Biochemist: How does the starting nanobody sit on its target, a rhodanese-related sulfurtransferase from Clostridiaceae?

Target: MLIIEVLQEWYKNISKSSISTGIQIETTDNCGWCVCIDLFDTAYETKNFDTVCVRKSDDNWFKCIKENGLFKGCGGIQNLEDILNVFYCWIK

Starting nanobody: QLQLVESGGGLVQAGGSMRLSCAASRNLIGYTLGWHRQAPGKQRELVAKIDGDYTHYADSVKGRFTISRDNTKNTVYLQMNSLKVEDTAVYYCAAAFEYTHRHYWGQGTQVTVSS

Structural biologist: It gathers around the target's loop residue Ile19, touching it with Thr32, His36, Lys49, Ala96 and His103. Binder Leu46, Lys49 and His56 meet target Ser15 through Ser18, binder His36, Arg44 and Trp105 meet target Asp41, and CDR3 reaches the neighbouring strands. Numbering is sequential along each chain, rather than by an antibody scheme. All structures and binding effects here are computed, not measured.

Biochemist: Call the best nanobody so far the template. What happens in the first step, Ala96Tyr?

Structural biologist: Ala96 in CDR3 rests against target Ile19. With tyrosine, predicted affinity decreases. No reliable pose emerges, probably because the ring needs more room than the site offers.

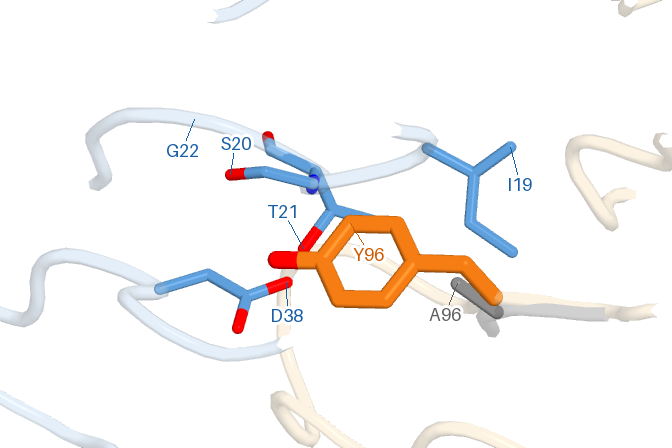
Ala96Tyr overlaid on the template's pose near target Ile19 and Asp38, with the old side chain gray, the new one orange and target residues blue. Only one of the repeated predictions is pictured each time, with dashes for its possible hydrogen bonds; the discussion ignores those that don't recur across predictions.

Biochemist: What about His103Lys, also in CDR3?

Structural biologist: His103 lies against target Ile19, Asp38 and Phe40, and hydrogen bonds to Asp38. Predicted affinity decreases, and the placement becomes uncertain. Lysine could pair with aspartate, but presumably cannot reproduce the ring's fit.

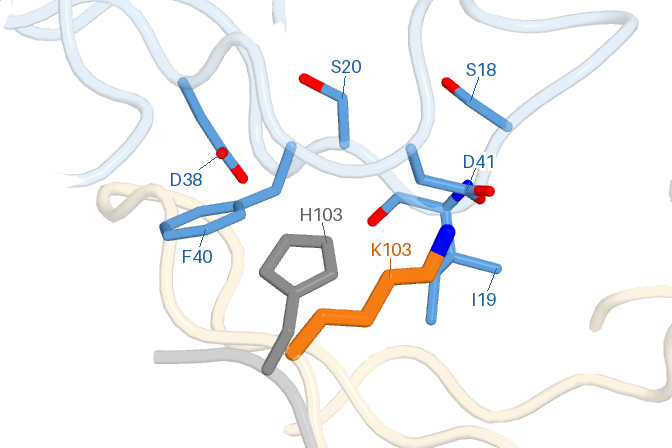
His103Lys overlaid on the template's pose beside target Ile19, Asp38 and Phe40.

Biochemist: And the swap Ala95Val?

Structural biologist: This CDR3 alanine only grazes target Ile19. The swap decreases predicted affinity and leaves no dependable pose. So faint a contact does not explain the loss.

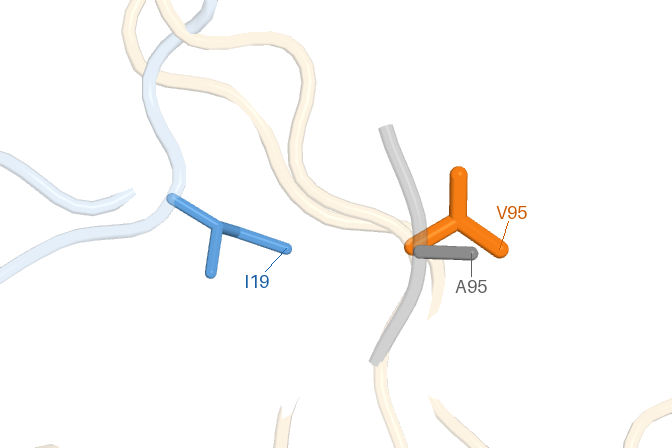
Ala95Val overlaid on the template's pose near target Ile19.

Biochemist: What does His101Met do?

Structural biologist: His101 in CDR3 hydrogen bonds to target Thr21 and Gln24 and touches Asp38 and Leu70. Predicted affinity increases, so Met101 enters the template. Methionine gives up those hydrogen bonds but lies along target Gln24, Cys36, Asp38 and Leu70, while binder Glu98 gains a backbone hydrogen bond to Gln24. A flexible, nonpolar chain seems to suit this strand surface better.

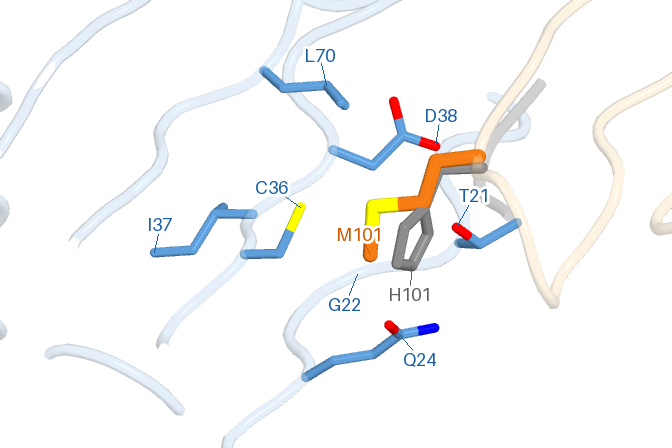
His101Met among target Thr21, Gln24, Cys36, Asp38 and Leu70.

Biochemist: How does Thr32Ile fare in CDR1?

Structural biologist: Thr32 touches target Ile19. Isoleucine increases predicted affinity and is carried forward. It keeps that contact and adds target Thr21, suggesting that a somewhat larger hydrophobic group covers the loop more fully.

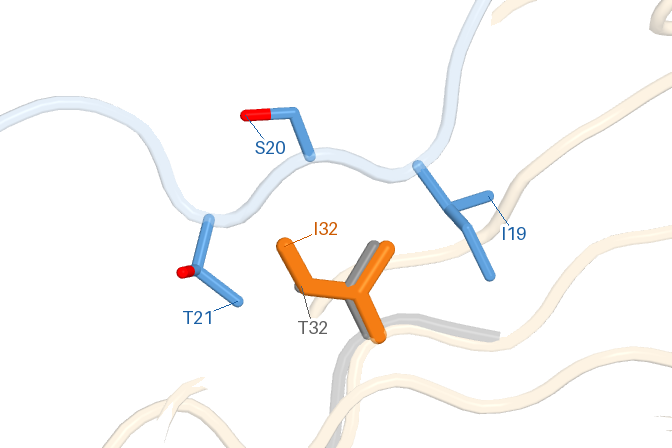
Thr32Ile beside target Ile19, Ser20 and Thr21.

Biochemist: With both swaps in place, what about Ala96Trp?

Structural biologist: The alanine still sits against target Ile19. Predicted affinity decreases sharply, with no trustworthy pose. As with tyrosine, crowding is the likely cause.

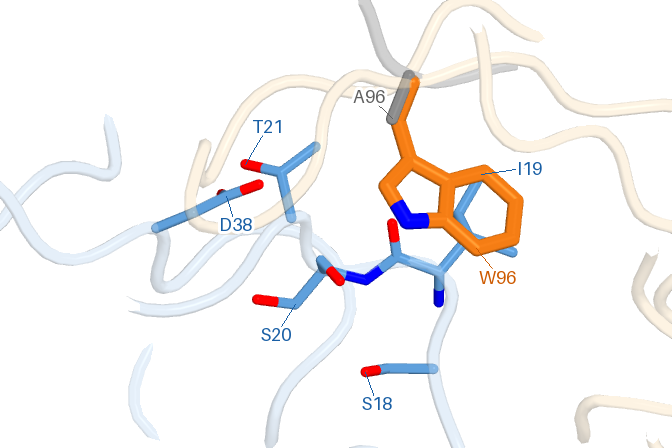
Ala96Trp overlaid on the template's pose near target Ile19, Thr21 and Asp38.

Biochemist: And Ile32Tyr?

Structural biologist: Ile32 covers target Ile19 and Thr21. Here predicted affinity decreases, so isoleucine stays. Tyrosine keeps both contacts and even reaches target Ser20, but touching more residues need not mean fitting better. Its flat ring may match the loop less well than a compact aliphatic group.

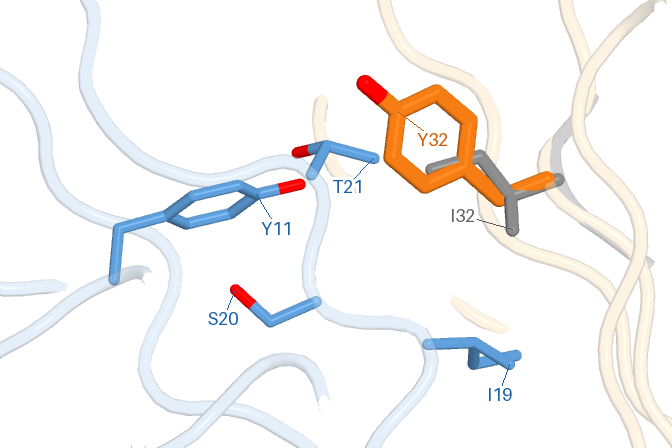
Ile32Tyr with target Tyr11, Ile19, Ser20 and Thr21.

Biochemist: What comes of Lys49Tyr in CDR2?

Structural biologist: Lys49 hydrogen bonds to the backbone of target Ser15 and Ser18 and leans on Ile19. There is a large decrease in predicted affinity, and no clear pose. Lysine's amino group can serve several backbone carbonyls near the helix end, an arrangement that a rigid tyrosine probably cannot copy.

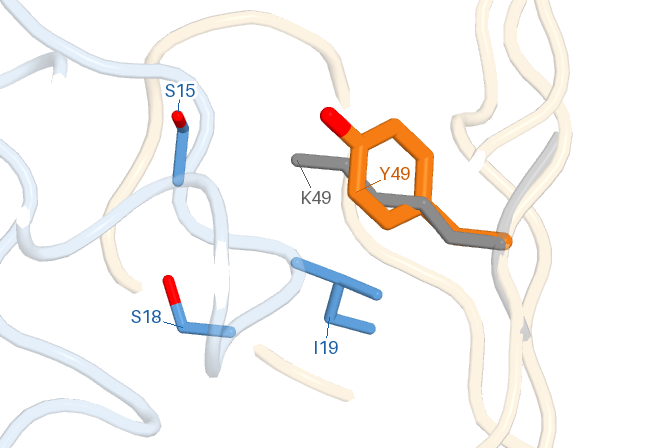
Lys49Tyr overlaid on the template's pose beside target Ser15, Ser18 and Ile19.

Biochemist: How about Gly34Ser?

Structural biologist: Gly34 in CDR1 makes only glancing contact with target Ile19. Adding the side chain decreases predicted affinity. Serine itself settles against Ile19, but binder His36 loses its packing against target Ile19 and Asp41, and binder Leu46 loses target Ser18. Even this small addition appears to displace the loop from its other partners.

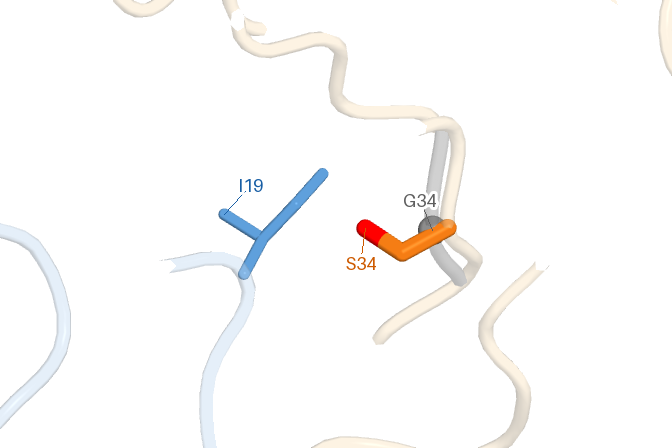
Gly34Ser next to target Ile19.

Biochemist: What is the effect of Tyr99Glu?

Structural biologist: Tyr99 in CDR3 just brushes target Gln24. Predicted affinity decreases steeply, and the pose is unresolved. That light contact cannot account for it. The ring might support the shape of CDR3, or extra negative charge might be unwelcome on a target that is acidic overall.

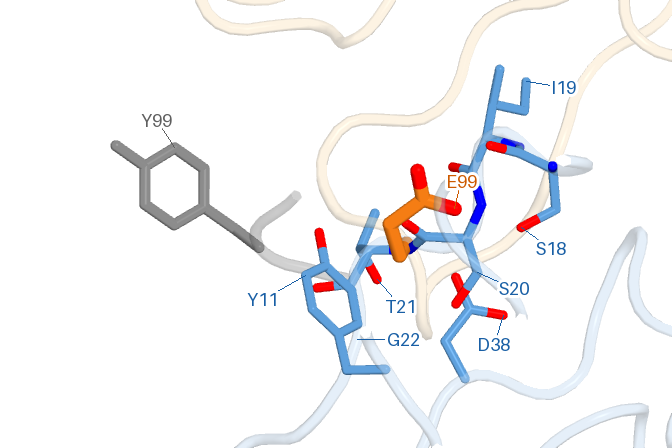
Tyr99Glu overlaid on the template's pose near target Tyr11, Ile19, Thr21 and Asp38.

Biochemist: And if the step is His103Leu?

Structural biologist: That removes the ring touching target Ile19, Asp38 and Phe40, along with its hydrogen bond to Asp38. Predicted affinity decreases greatly, without a reliable pose. Taken with lysine, this suggests that neither charge nor hydrophobic bulk alone replaces histidine's combination of shape and hydrogen bonding.

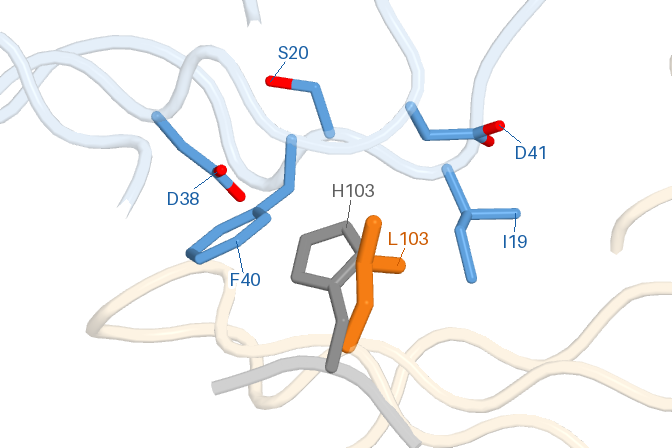
His103Leu overlaid on the template's pose beside target Ile19, Asp38 and Phe40.

Biochemist: What does Ile32Glu give?

Structural biologist: Ile32 supplies nonpolar contact with target Ile19 and Thr21. Glutamate brings a large decrease in predicted affinity, and the complex cannot be placed with confidence. Burying a carboxylate against Ile19 would likely cost it water without supplying a charged partner.

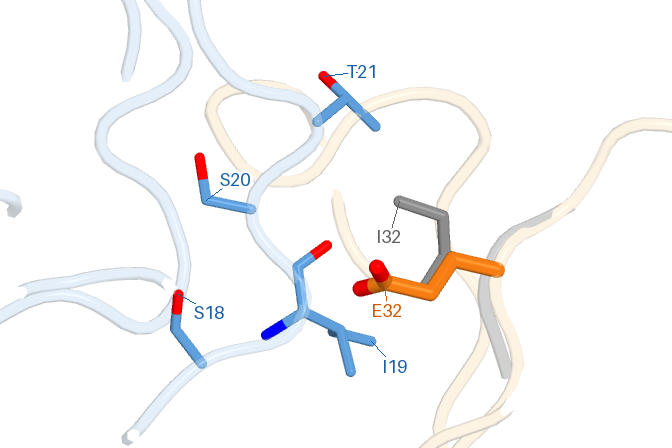
Ile32Glu overlaid on the template's pose near target Ile19 and Thr21.

Biochemist: How does Ala96Val compare with the template?

Structural biologist: Alanine meets target Ile19 with just a methyl group. With valine, predicted affinity decreases sharply and the pose is uncertain. Tyrosine, tryptophan and valine all fall short, which points to a space too tight even for modest branching.

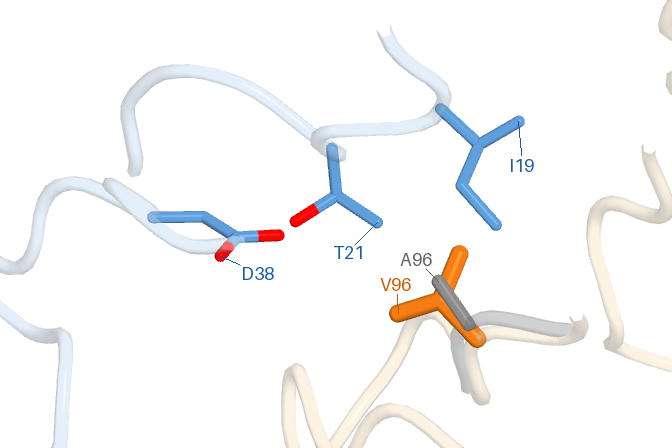
Ala96Val with target Ile19, Thr21 and Asp38.

Biochemist: And Gly34Glu?

Structural biologist: The glycine scarcely reaches target Ile19. This swap strongly decreases predicted affinity and yields no convincing pose. Serine already seemed to crowd the site, and glutamate adds both length and charge, so glycine's value is probably the room it leaves.

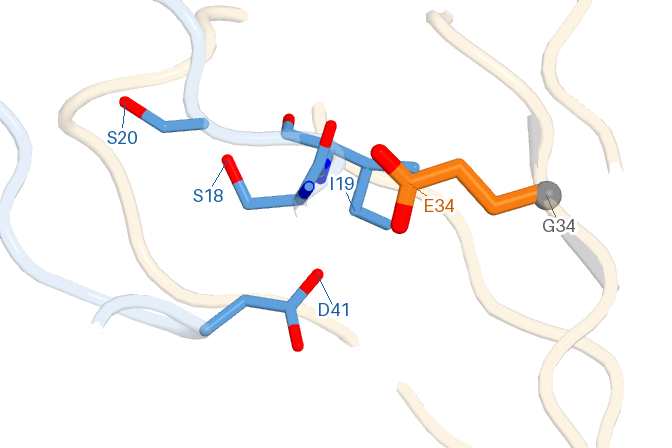
Gly34Glu overlaid on the template's pose near target Ile19 and Asp41.

Biochemist: What happens with Glu98Lys?

Structural biologist: Glu98 in CDR3 has a backbone hydrogen bond to target Gln24. Predicted affinity increases greatly, and Lys98 joins the template. The same bond remains and no new contact appears, so contacts do not explain the gain. Reversing the charge may improve longer-range attraction to the acidic target.

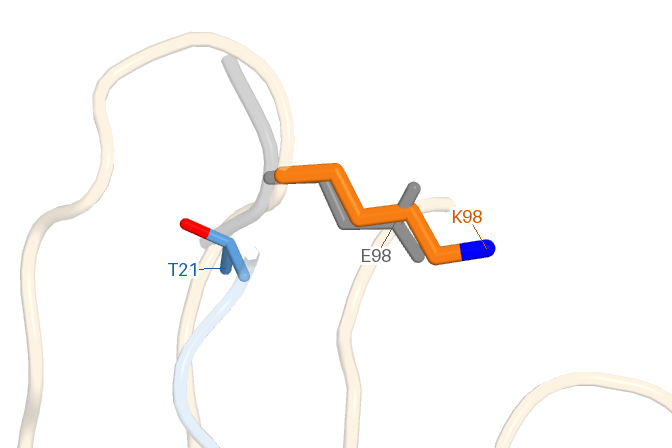
Glu98Lys near target Thr21.

Biochemist: What about Lys49Asn?

Structural biologist: Lys49 bridges the backbone of target Ser15 and Ser18 while touching Ile19. A large decrease in predicted affinity follows. Asparagine retains only the bond to Ser18. Together with tyrosine, it suggests that the site needs lysine's flexible reach, and perhaps its charge.

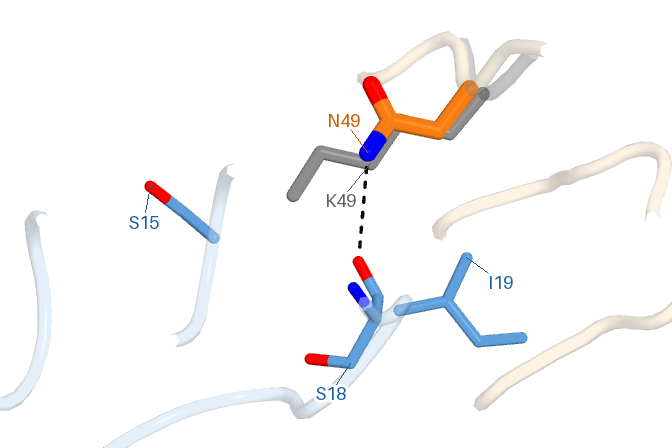
Lys49Asn beside target Ser15, Ser18 and Ile19.

Biochemist: And Lys98Arg?

Structural biologist: Lys98 holds the backbone hydrogen bond to target Gln24. Predicted affinity is essentially unchanged, so the template keeps lysine. Arginine preserves the bond, consistent with charge mattering more here than exact shape.

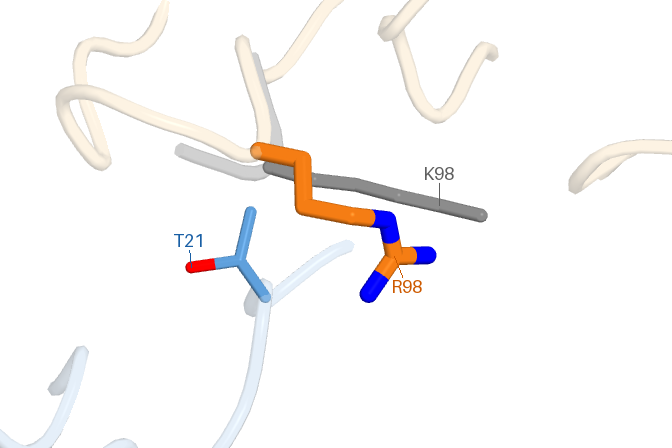
Lys98Arg near target Thr21.

Biochemist: Which design comes out best overall?

Structural biologist: The one carrying Thr32Ile/Glu98Lys/His101Met, with a confidently modelled interface and predicted affinity far above the start. In that model, binder Met101 also touches target Ile37, while the starting salt bridge between binder Arg44 and target Asp41 no longer appears.

Its sequence is: QLQLVESGGGLVQAGGSMRLSCAASRNLIGYILGWHRQAPGKQRELVAKIDGDYTHYADSVKGRFTISRDNTKNTVYLQMNSLKVEDTAVYYCAAAFKYTMRHYWGQGTQVTVSS

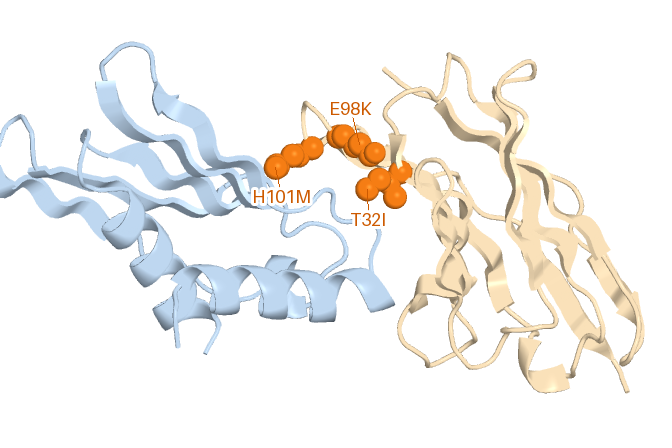
The whole final complex, with the target pale blue, the binder pale orange and the Thr32Ile/Glu98Lys/His101Met side chains as orange spheres.

Biochemist: So what does this target want from a binder?

Structural biologist: The predictions favor a close fit around target Ile19, with a compact hydrophobic isoleucine at binder position 32 and small residues at Gly34, Ala95 and Ala96. They favor binder Lys49 for reaching the target backbone, and His103 for both packing and hydrogen bonding to target Asp38. Elsewhere in CDR3 they prefer flexible, nonpolar Met101 against the strands and a positive charge at 98. Binder His36, Leu46, His56 and Trp105 complete the modelled interface, though no swap tests them.

They argue against added bulk at binder positions 34, 95 and 96, tyrosine at 32, glutamate at 32, 34, 98 or 99, and swaps that sacrifice the combined packing and hydrogen bonding of Lys49 or His103.